The target is a four helix bundle protein.

Target sequence: MPAVRSYRDLKVWQHAMDLTVVVYELTRSFPRDEQYGLTSQVRRSVVSVAANIAEGYGRSTKPAYLNFLRIAQGSLKETETHLILASRLSNCDEAVVTELLSQTDERGRMLRGLIVSLEAHTSH

Starting binder sequence: SDDDESDEDKKKRRKRREKVKDKIKKELEAEIVEQGKGMSEDEIKKKFKDLDEMLNAVLEYFAEVPDDSAFKDILEDLQFAIPFLLQ

Predicted complex (target, then binder):
Amino acid sequence: MPAVRSYRDLKVWQHAMDLTVVVYELTRSFPRDEQYGLTSQVRRSVVSVAANIAEGYGRSTKPAYLNFLRIAQGSLKETETHLILASRLSNCDEAVVTELLSQTDERGRMLRGLIVSLEAHTSH
Amino acid sequence: SDDDESDEDKKKRRKRREKVKDKIKKELEAEIVEQGKGMSEDEIKKKFKDLDEMLNAVLEYFAEVPDDSAFKDILEDLQFAIPFLLQ
């Protein structure tokens, strides 16, 4: 039977969702006075990674898809910045943040690789 | 200069990735034919060339990146881009 095609089948989306879960688990341990600060900001930015991948997939054109993938990459960089800050402020275990930053680096390469491949196809 | 990986290791990685790319290329070419029923031979040939360019762009982007998992995952996600290629 042919597989049902959905943004949920994209590896890049699945990985963004996995990253989101890890960030939510990490930020549970952030100091309470960050509840409306860093905790809120990093959760918002990491959710946006997967959300923008899904939004781009739902568009009917390649330029629209590319634009949302680039927004997702920006949200990933914002997430990375918040995690680095959390580590520098001693809000979380440095070893856990180091591992998580390795994941954000890998996801950034994934997103960029997908973007580069779609940009190479310019005959449209 | 940046010498943290030998030329031999880069060659092995490239050869390994070319095999993966060639397997995916055959699968995606079949997808183009299936979804593109009604295209002429010349149109199909052009789409195969476009696909080859996309796959080679991924190879080149990852040329200096040792991590195979992201490379393989992007190649898999390209199957979801076939409809955009056929527009």

Every structure and outcome here is a computer model's prediction, and none is a laboratory measurement.

Each mutant is compared with the parent, the best design so far. In the starting binder, D73 on helix 3 rests against target K11 and M110 and hydrogen bonds to H15. Will D73->E let the modelled binder engage the target more strongly?

Prediction: No, about as strongly. Glutamate keeps the charge and the same partners, so the site seems to tolerate its extra length. The parent is unchanged.

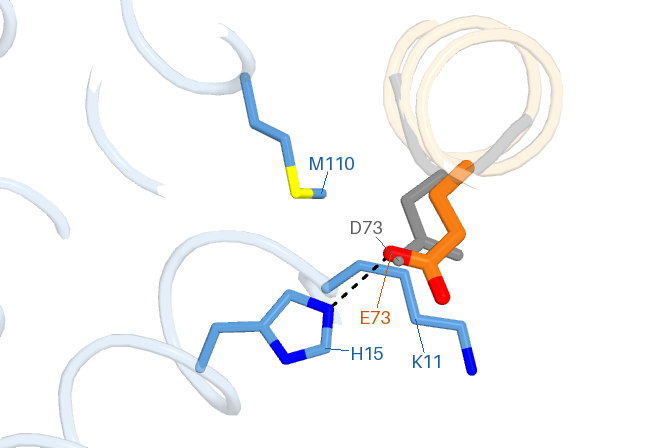
D73->E beside target K11, H15 and M110, with the old side chain gray, the new one orange and target residues blue. Dashes in these pictures mark polar contacts in a single prediction; the text counts only contacts that most of the models share.

Further along helix 3, F80 touches target R5, D9, L10 and Y57, while binder F84 meets target S60, T61, K62 and Y65. Might the mutant with F80->I and F84->M be expected to bind more poorly?

Prediction: No; it should bind better. I80 keeps the same partners, and M84 lies against target Y57 and Y65. Elsewhere, binder M54 and L78 gain contacts around target L114, S117 and L118, while binder Y61 and F62 leave target R109. Flexible methionine may let the binder settle differently, though neither substitution is tested alone. Both carry forward.

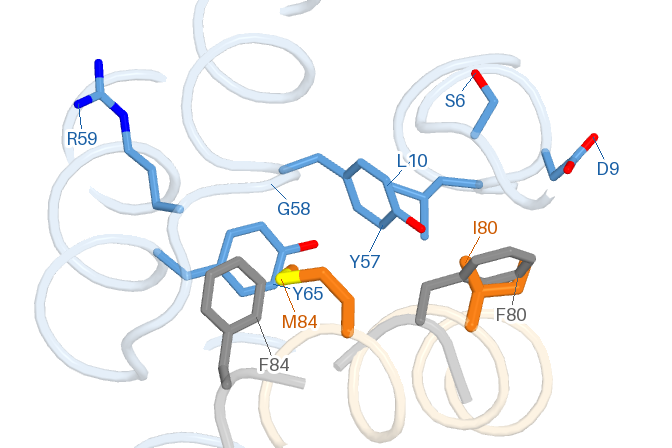
F80->I and F84->M near target D9, L10, Y57 and Y65, with the old binder laid onto the new pose.

Binder I74, on helix 3, sits against target M110, G113 and L114. True or false: I74->V would boost the predicted affinity?

Prediction: True, affinity goes up. Valine touches the same residues, and binder Y61 and F62 regain target R109. It stays hydrophobic while shedding a carbon, which may let the helices fit together more easily. This mutant becomes the parent.

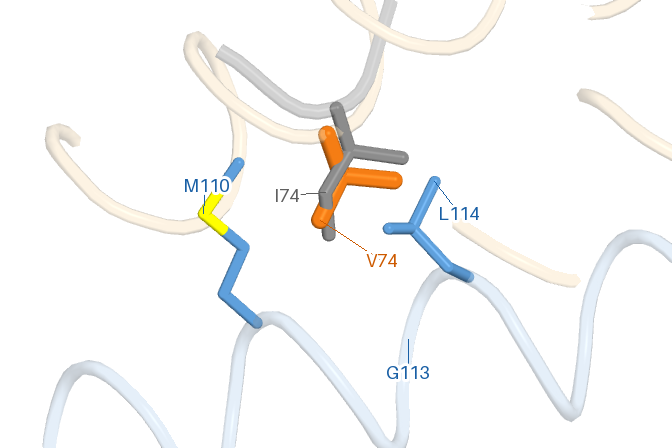
I74->V against target M110, G113 and L114.

Binder D77, on helix 3, touches target L10, K11 and L114 and hydrogen bonds to the backbone of K11 and V12. Binder D73 still meets target K11, H15 and M110. If we swap in D73->Q and D77->W, is the binder predicted to hold on any differently?

Prediction: Yes, it loses much of its hold. The mutant cannot be placed reliably, so its contacts are unknown. Removing two negative charges near target K11 and adding a bulky ring plausibly spoils the fit. The parent stays.

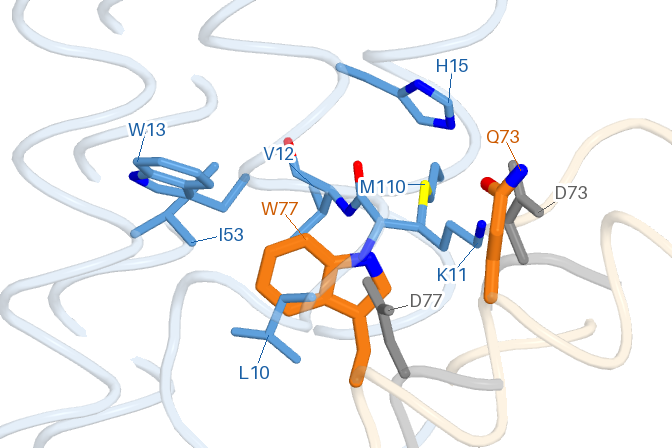
D73->Q and D77->W laid onto the parent's pose, near target L10, K11, V12, H15 and M110.

On binder helix 2, V58 only grazes target G113 and S117. Will V58->S strengthen the computed binding?

Prediction: No, it is about as strong. Serine just brushes target S117, and a few contacts shift elsewhere. Such light contact may explain why a small polar group serves as well as valine. The substitution is not kept.

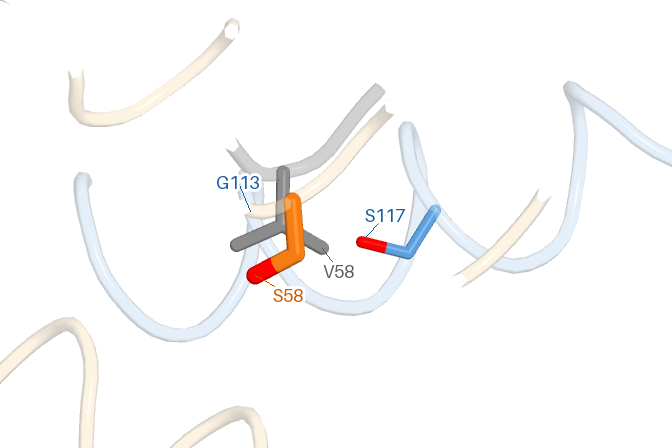
V58->S opposite target G113 and S117.

V65, in a binder loop, leans on target R109, and binder M84 now touches target Y57 and S60. Might V65->W with M84->Q be expected to weaken binding?

Prediction: No; binding should be similar. W65 still meets target R109, and Q84 retains target Y57. The loop may have room for a ring, and glutamine resembles methionine in length and flexibility. Neither is carried forward.

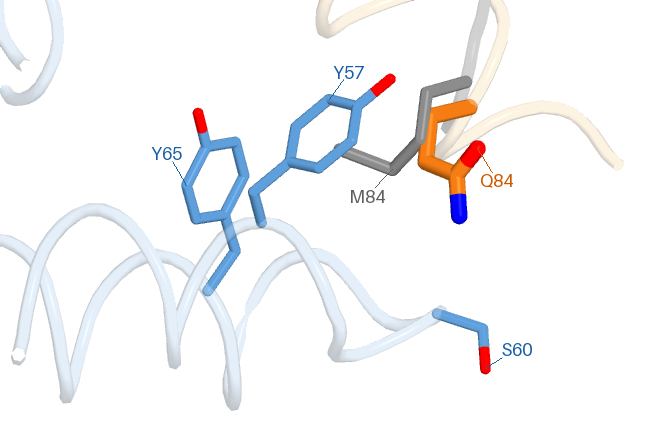
M84->Q near target Y57, S60 and Y65.

On binder helix 2, K46 has no lasting target contact, D50 touches target H121, and V58 skims target G113 and S117. Binder I80 lies against target R5, D9, L10 and Y57. True or false: combining K46->E, D50->E, V58->A and I80->F would raise the computed affinity?

Prediction: True, affinity rises. E50 adds a salt bridge to target K62, A58 makes a backbone hydrogen bond with target S117, and F80 keeps the same partners. Binder A70, L78 and M84 also gain contacts. A longer acid and a smaller residue at 58 may help helix 2 sit closer, but the credit belongs to the set. All four enter the parent.

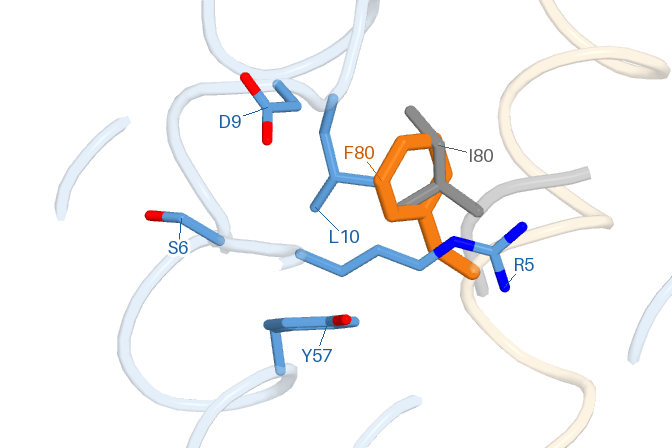
I80->F among target R5, S6, D9, L10 and Y57.

Binder E46 has no regular partner, whereas M84 now contacts target Y57, S60, T61, K62 and Y65. If we swap in E46->K and M84->F, does the predicted hold change?

Prediction: Yes, it weakens. F84 touches the same residues, and binder V74 loses target L114, so the contacts explain little. A rigid ring may fit less well than methionine, though the charge reversal could also matter. The parent stands.

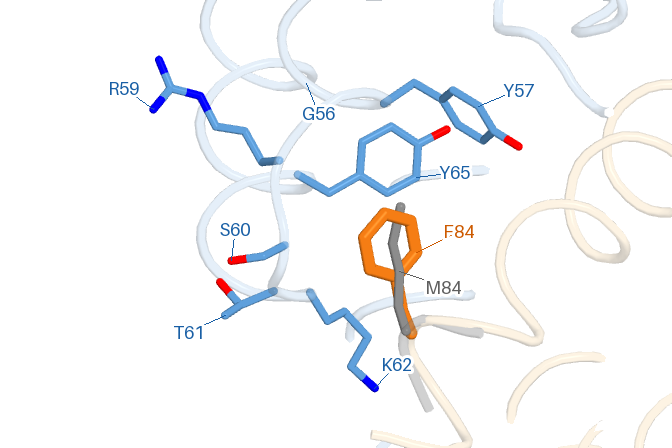
M84->F beside target Y57, S60, T61, K62 and Y65.

E53, on binder helix 2, rests against target H121. Will E53->F let the binder engage more strongly in the model?

Prediction: No, about as strongly. Phenylalanine also meets target H121 and finds no new partner, suggesting that this spot needs neither a charge nor a ring. E53 stays.

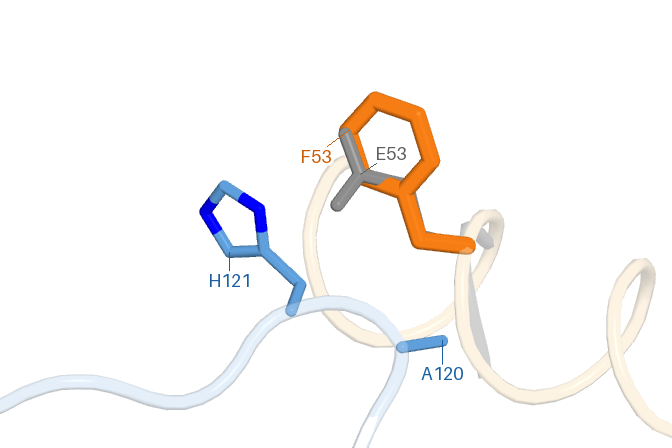
E53->F near target A120 and H121.

Binder D77 touches target L10 and K11 and hydrogen bonds to the backbone of K11 and V12. Binder L85, late in helix 3, just reaches target K62. Might the mutant with D77->Q and L85->A be expected to bind more poorly?

Prediction: Yes, much poorer binding is expected. Q77 preserves the hydrogen bonds, while A85 has no stable contact. Binder E50 loses its salt bridge and A58 its hydrogen bond, although D73 gains a salt bridge to target K11. A neutral amide may be a weaker partner for backbone NH groups than a carboxylate, but the lost leucine could contribute. Both are dropped.

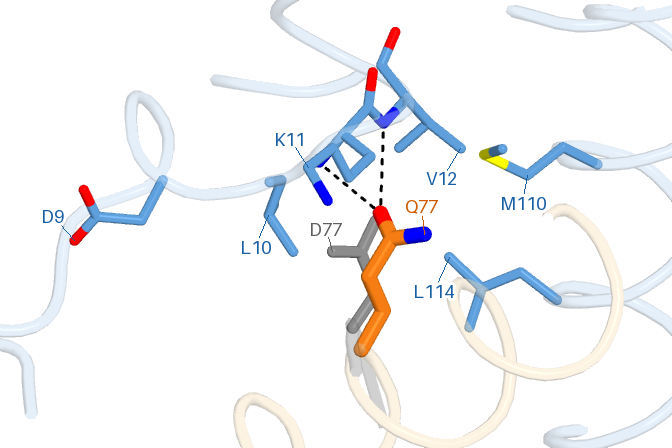
D77->Q beside target L10, K11 and V12.

The parent still has E53 against target H121 and D77 bonded to the backbone of target K11 and V12. True or false: E53->G with D77->E would boost the modelled affinity?

Prediction: False; affinity stays level. G53 only skims target A120 and H121. E77 keeps the backbone bonds and also reaches target M110 and L114. Binder D73 and E76 form salt bridges to target K11 as other contacts lapse. Charge may therefore matter more than length at 77. The parent is retained.

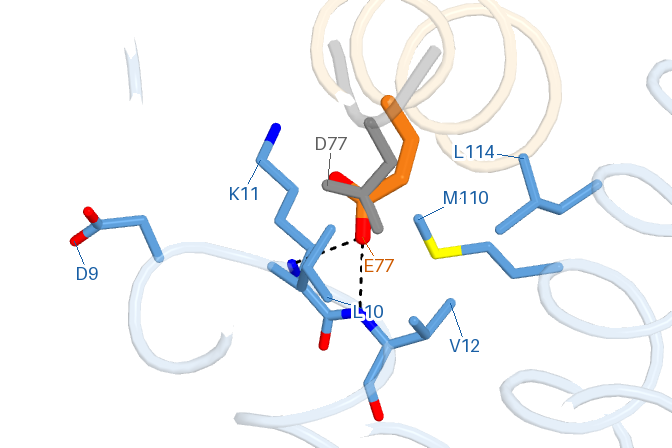
D77->E with target L10, K11, V12, M110 and L114.

Y61, on binder helix 2, covers target R112, G113 and V116, and binder V74 nestles against target M110, G113 and L114. If we introduce Y61->Q and V74->W, should the modelled binder hold on differently?

Prediction: Yes, far less firmly. Q61 lets go of target V116, and W74 loses target M110 despite adding a hydrogen bond to the backbone of G113. Tryptophan may be too large here, and glutamine lacks tyrosine's broad packing surface. Neither is kept.

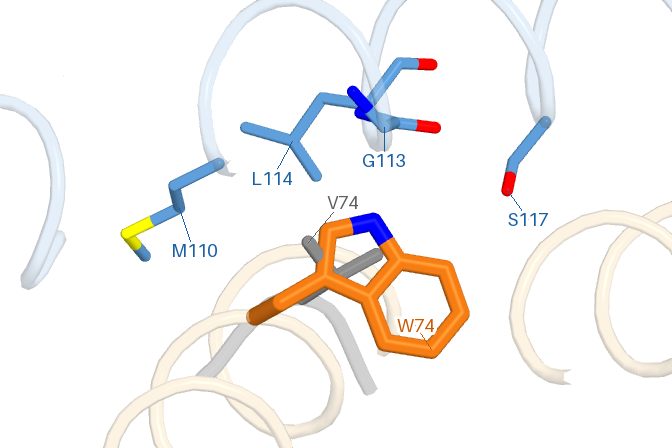
V74->W against target M110, G113, L114 and S117.

Binder E46 has no steady partner, A58 hydrogen bonds to target S117, and binder Y61 lies over target R112, G113 and V116. On binder helix 3, L78 meets target L114, S117 and L118. Will E46->Q, A58->R, Y61->W and L78->K together strengthen the predicted engagement?

Prediction: No, it is much weaker. The model finds no trustworthy arrangement for the complex. Long, charged side chains at 58 and 78 could be costly to bury, though the four effects cannot be separated. The parent stays.

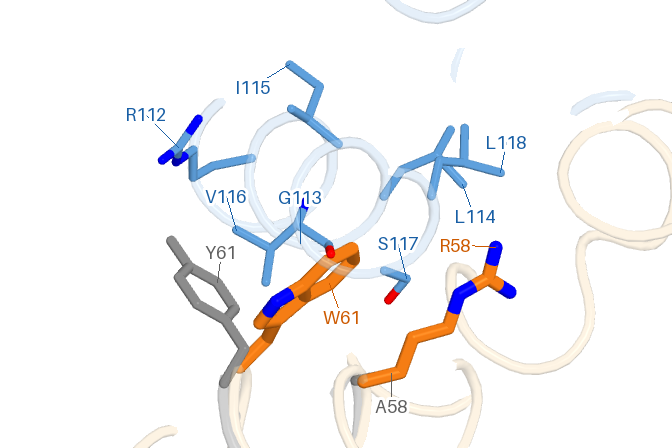
A58->R and Y61->W laid onto the parent's pose, along target R112 to L118.

Binder E50 forms a salt bridge with target K62 and touches H121. Might the E50->A mutant be expected to bind more poorly?

Prediction: No; binding should be similar. Alanine keeps target H121 but gives up the salt bridge, which evidently adds little, perhaps because water competes for both charges. E50 remains.

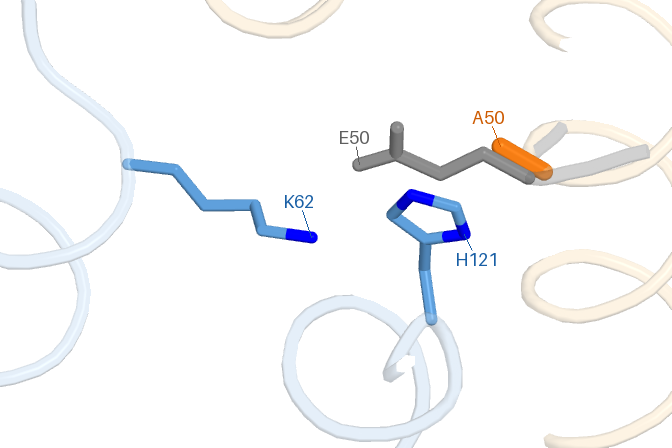
E50->A near target K62 and H121.

One turn beyond E50, which meets target K62 and H121, binder M54 rests on target S117. True or false: E50->N with M54->Q would increase the predicted affinity?

Prediction: False; affinity goes down. N50 hydrogen bonds to target H121, and Q54 to target K62 and S117, while the salt bridge and binder A58's hydrogen bond disappear. Since alanine is tolerated at 50, losing hydrophobic methionine is the likelier cause; new hydrogen bonds need not repay the cost of shedding water. The pair is set aside.

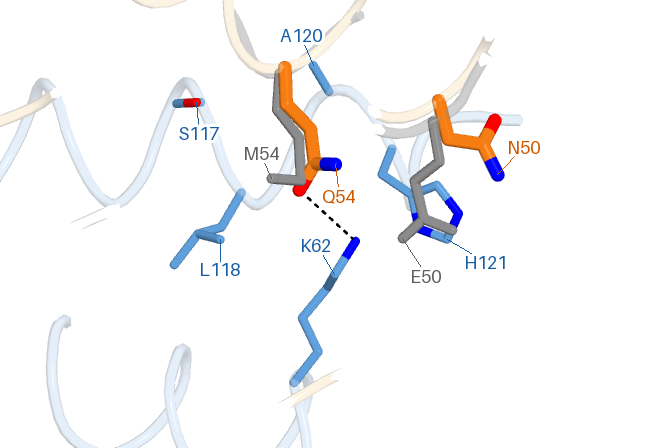
E50->N and M54->Q near target K62, S117, L118 and H121.

Q79, on binder helix 3, makes a backbone hydrogen bond with target R5, and binder M84 touches target Y57, S60, T61, K62 and Y65. If we swap in Q79->V and M84->F, does the computed hold differ?

Prediction: Yes, it loosens. V79 touches target R5 without the bond, and F84 loses target Y57. Binder E50, A58 and L78 also lose interactions. This second decline with F84 suggests that methionine fits better, although another substitution again accompanies it. The parent is unchanged.

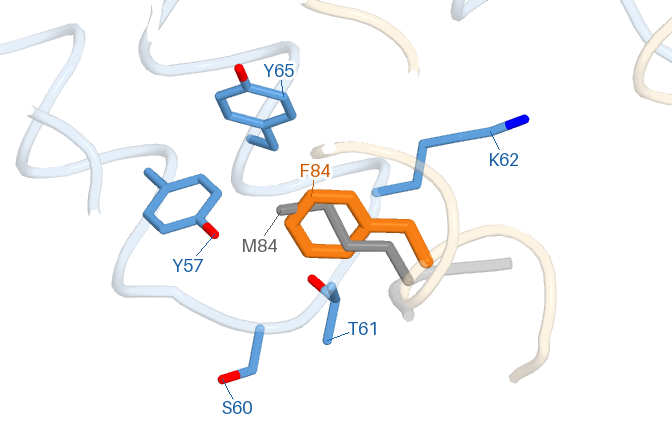
M84->F among target Y57, S60, T61, K62 and Y65.

In the parent, E50 pairs with target K62, and D73 and D77 hydrogen bond to target H15 and the K11 and V12 backbone, respectively. Binder M84 occupies the patch around target Y57 and Y65. Will E50->Y, D73->Q, D77->M and M84->W make the modelled binding stronger?

Prediction: No, far weaker. Y50 retains target H121 and Q73 still bonds to target H15, but M77 loses the backbone bonds and W84 touches only target Y65. The missing acid at 77 and the bulk at 84 are plausible causes. None is carried forward.

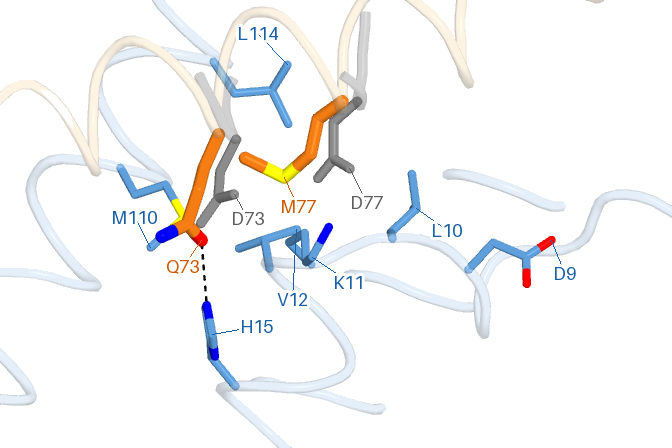
D73->Q and D77->M beside target K11, V12, H15 and M110.

Binder E50 still touches target H121 and bridges to K62. Might reversing its charge with E50->R be expected to impair binding?

Prediction: No; binding should be much the same. Arginine keeps target H121 and loses the bridge, again suggesting that charge matters little here. The parent stays.

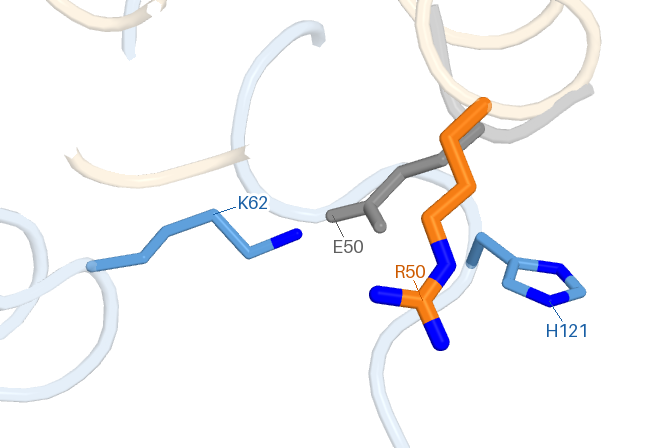
E50->R beside target K62 and H121.

The best design overall carries K46->E, D50->E, V58->A, I74->V and F84->M, with F80 restored, and is predicted to bind far better than the starting binder.

Final binder sequence: SDDDESDEDKKKRRKRREKVKDKIKKELEAEIVEQGKGMSEDEIKEKFKELDEMLNAALEYFAEVPDDSAFKDVLEDLQFAIPMLLQ

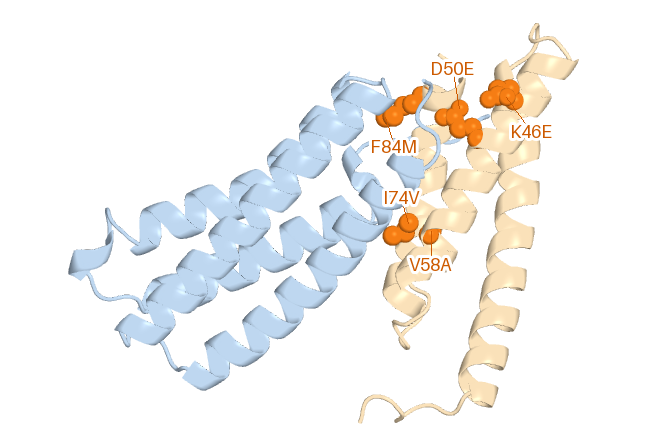
The final complex, with the target pale blue, the binder pale orange and side chains that differ from the start as orange spheres.

The predictions favor an interface carried by binder helix 3 and supported by helix 2. Position 77 appears to need an acid, aspartate or glutamate, facing the backbone of target K11 and V12. Position 74 suits a compact hydrophobic residue against target M110, G113 and L114, and valine there is the only gain traced to a single substitution. Near target Y57 and Y65, binder position 84 seems to prefer a flexible chain such as methionine to an aromatic ring. The best design also has F80 against target L10 and Y57, Y61 over target G113 and V116, and M54, a small A58 and L78 around target S117.

Binder positions 50 and 53 tolerate varied side chains. The predictions argue against neutralizing 77, crowding 74 or 84, making 54 polar, or placing long positive side chains at 58 and 78, though each of these warnings rests on mutants with several substitutions.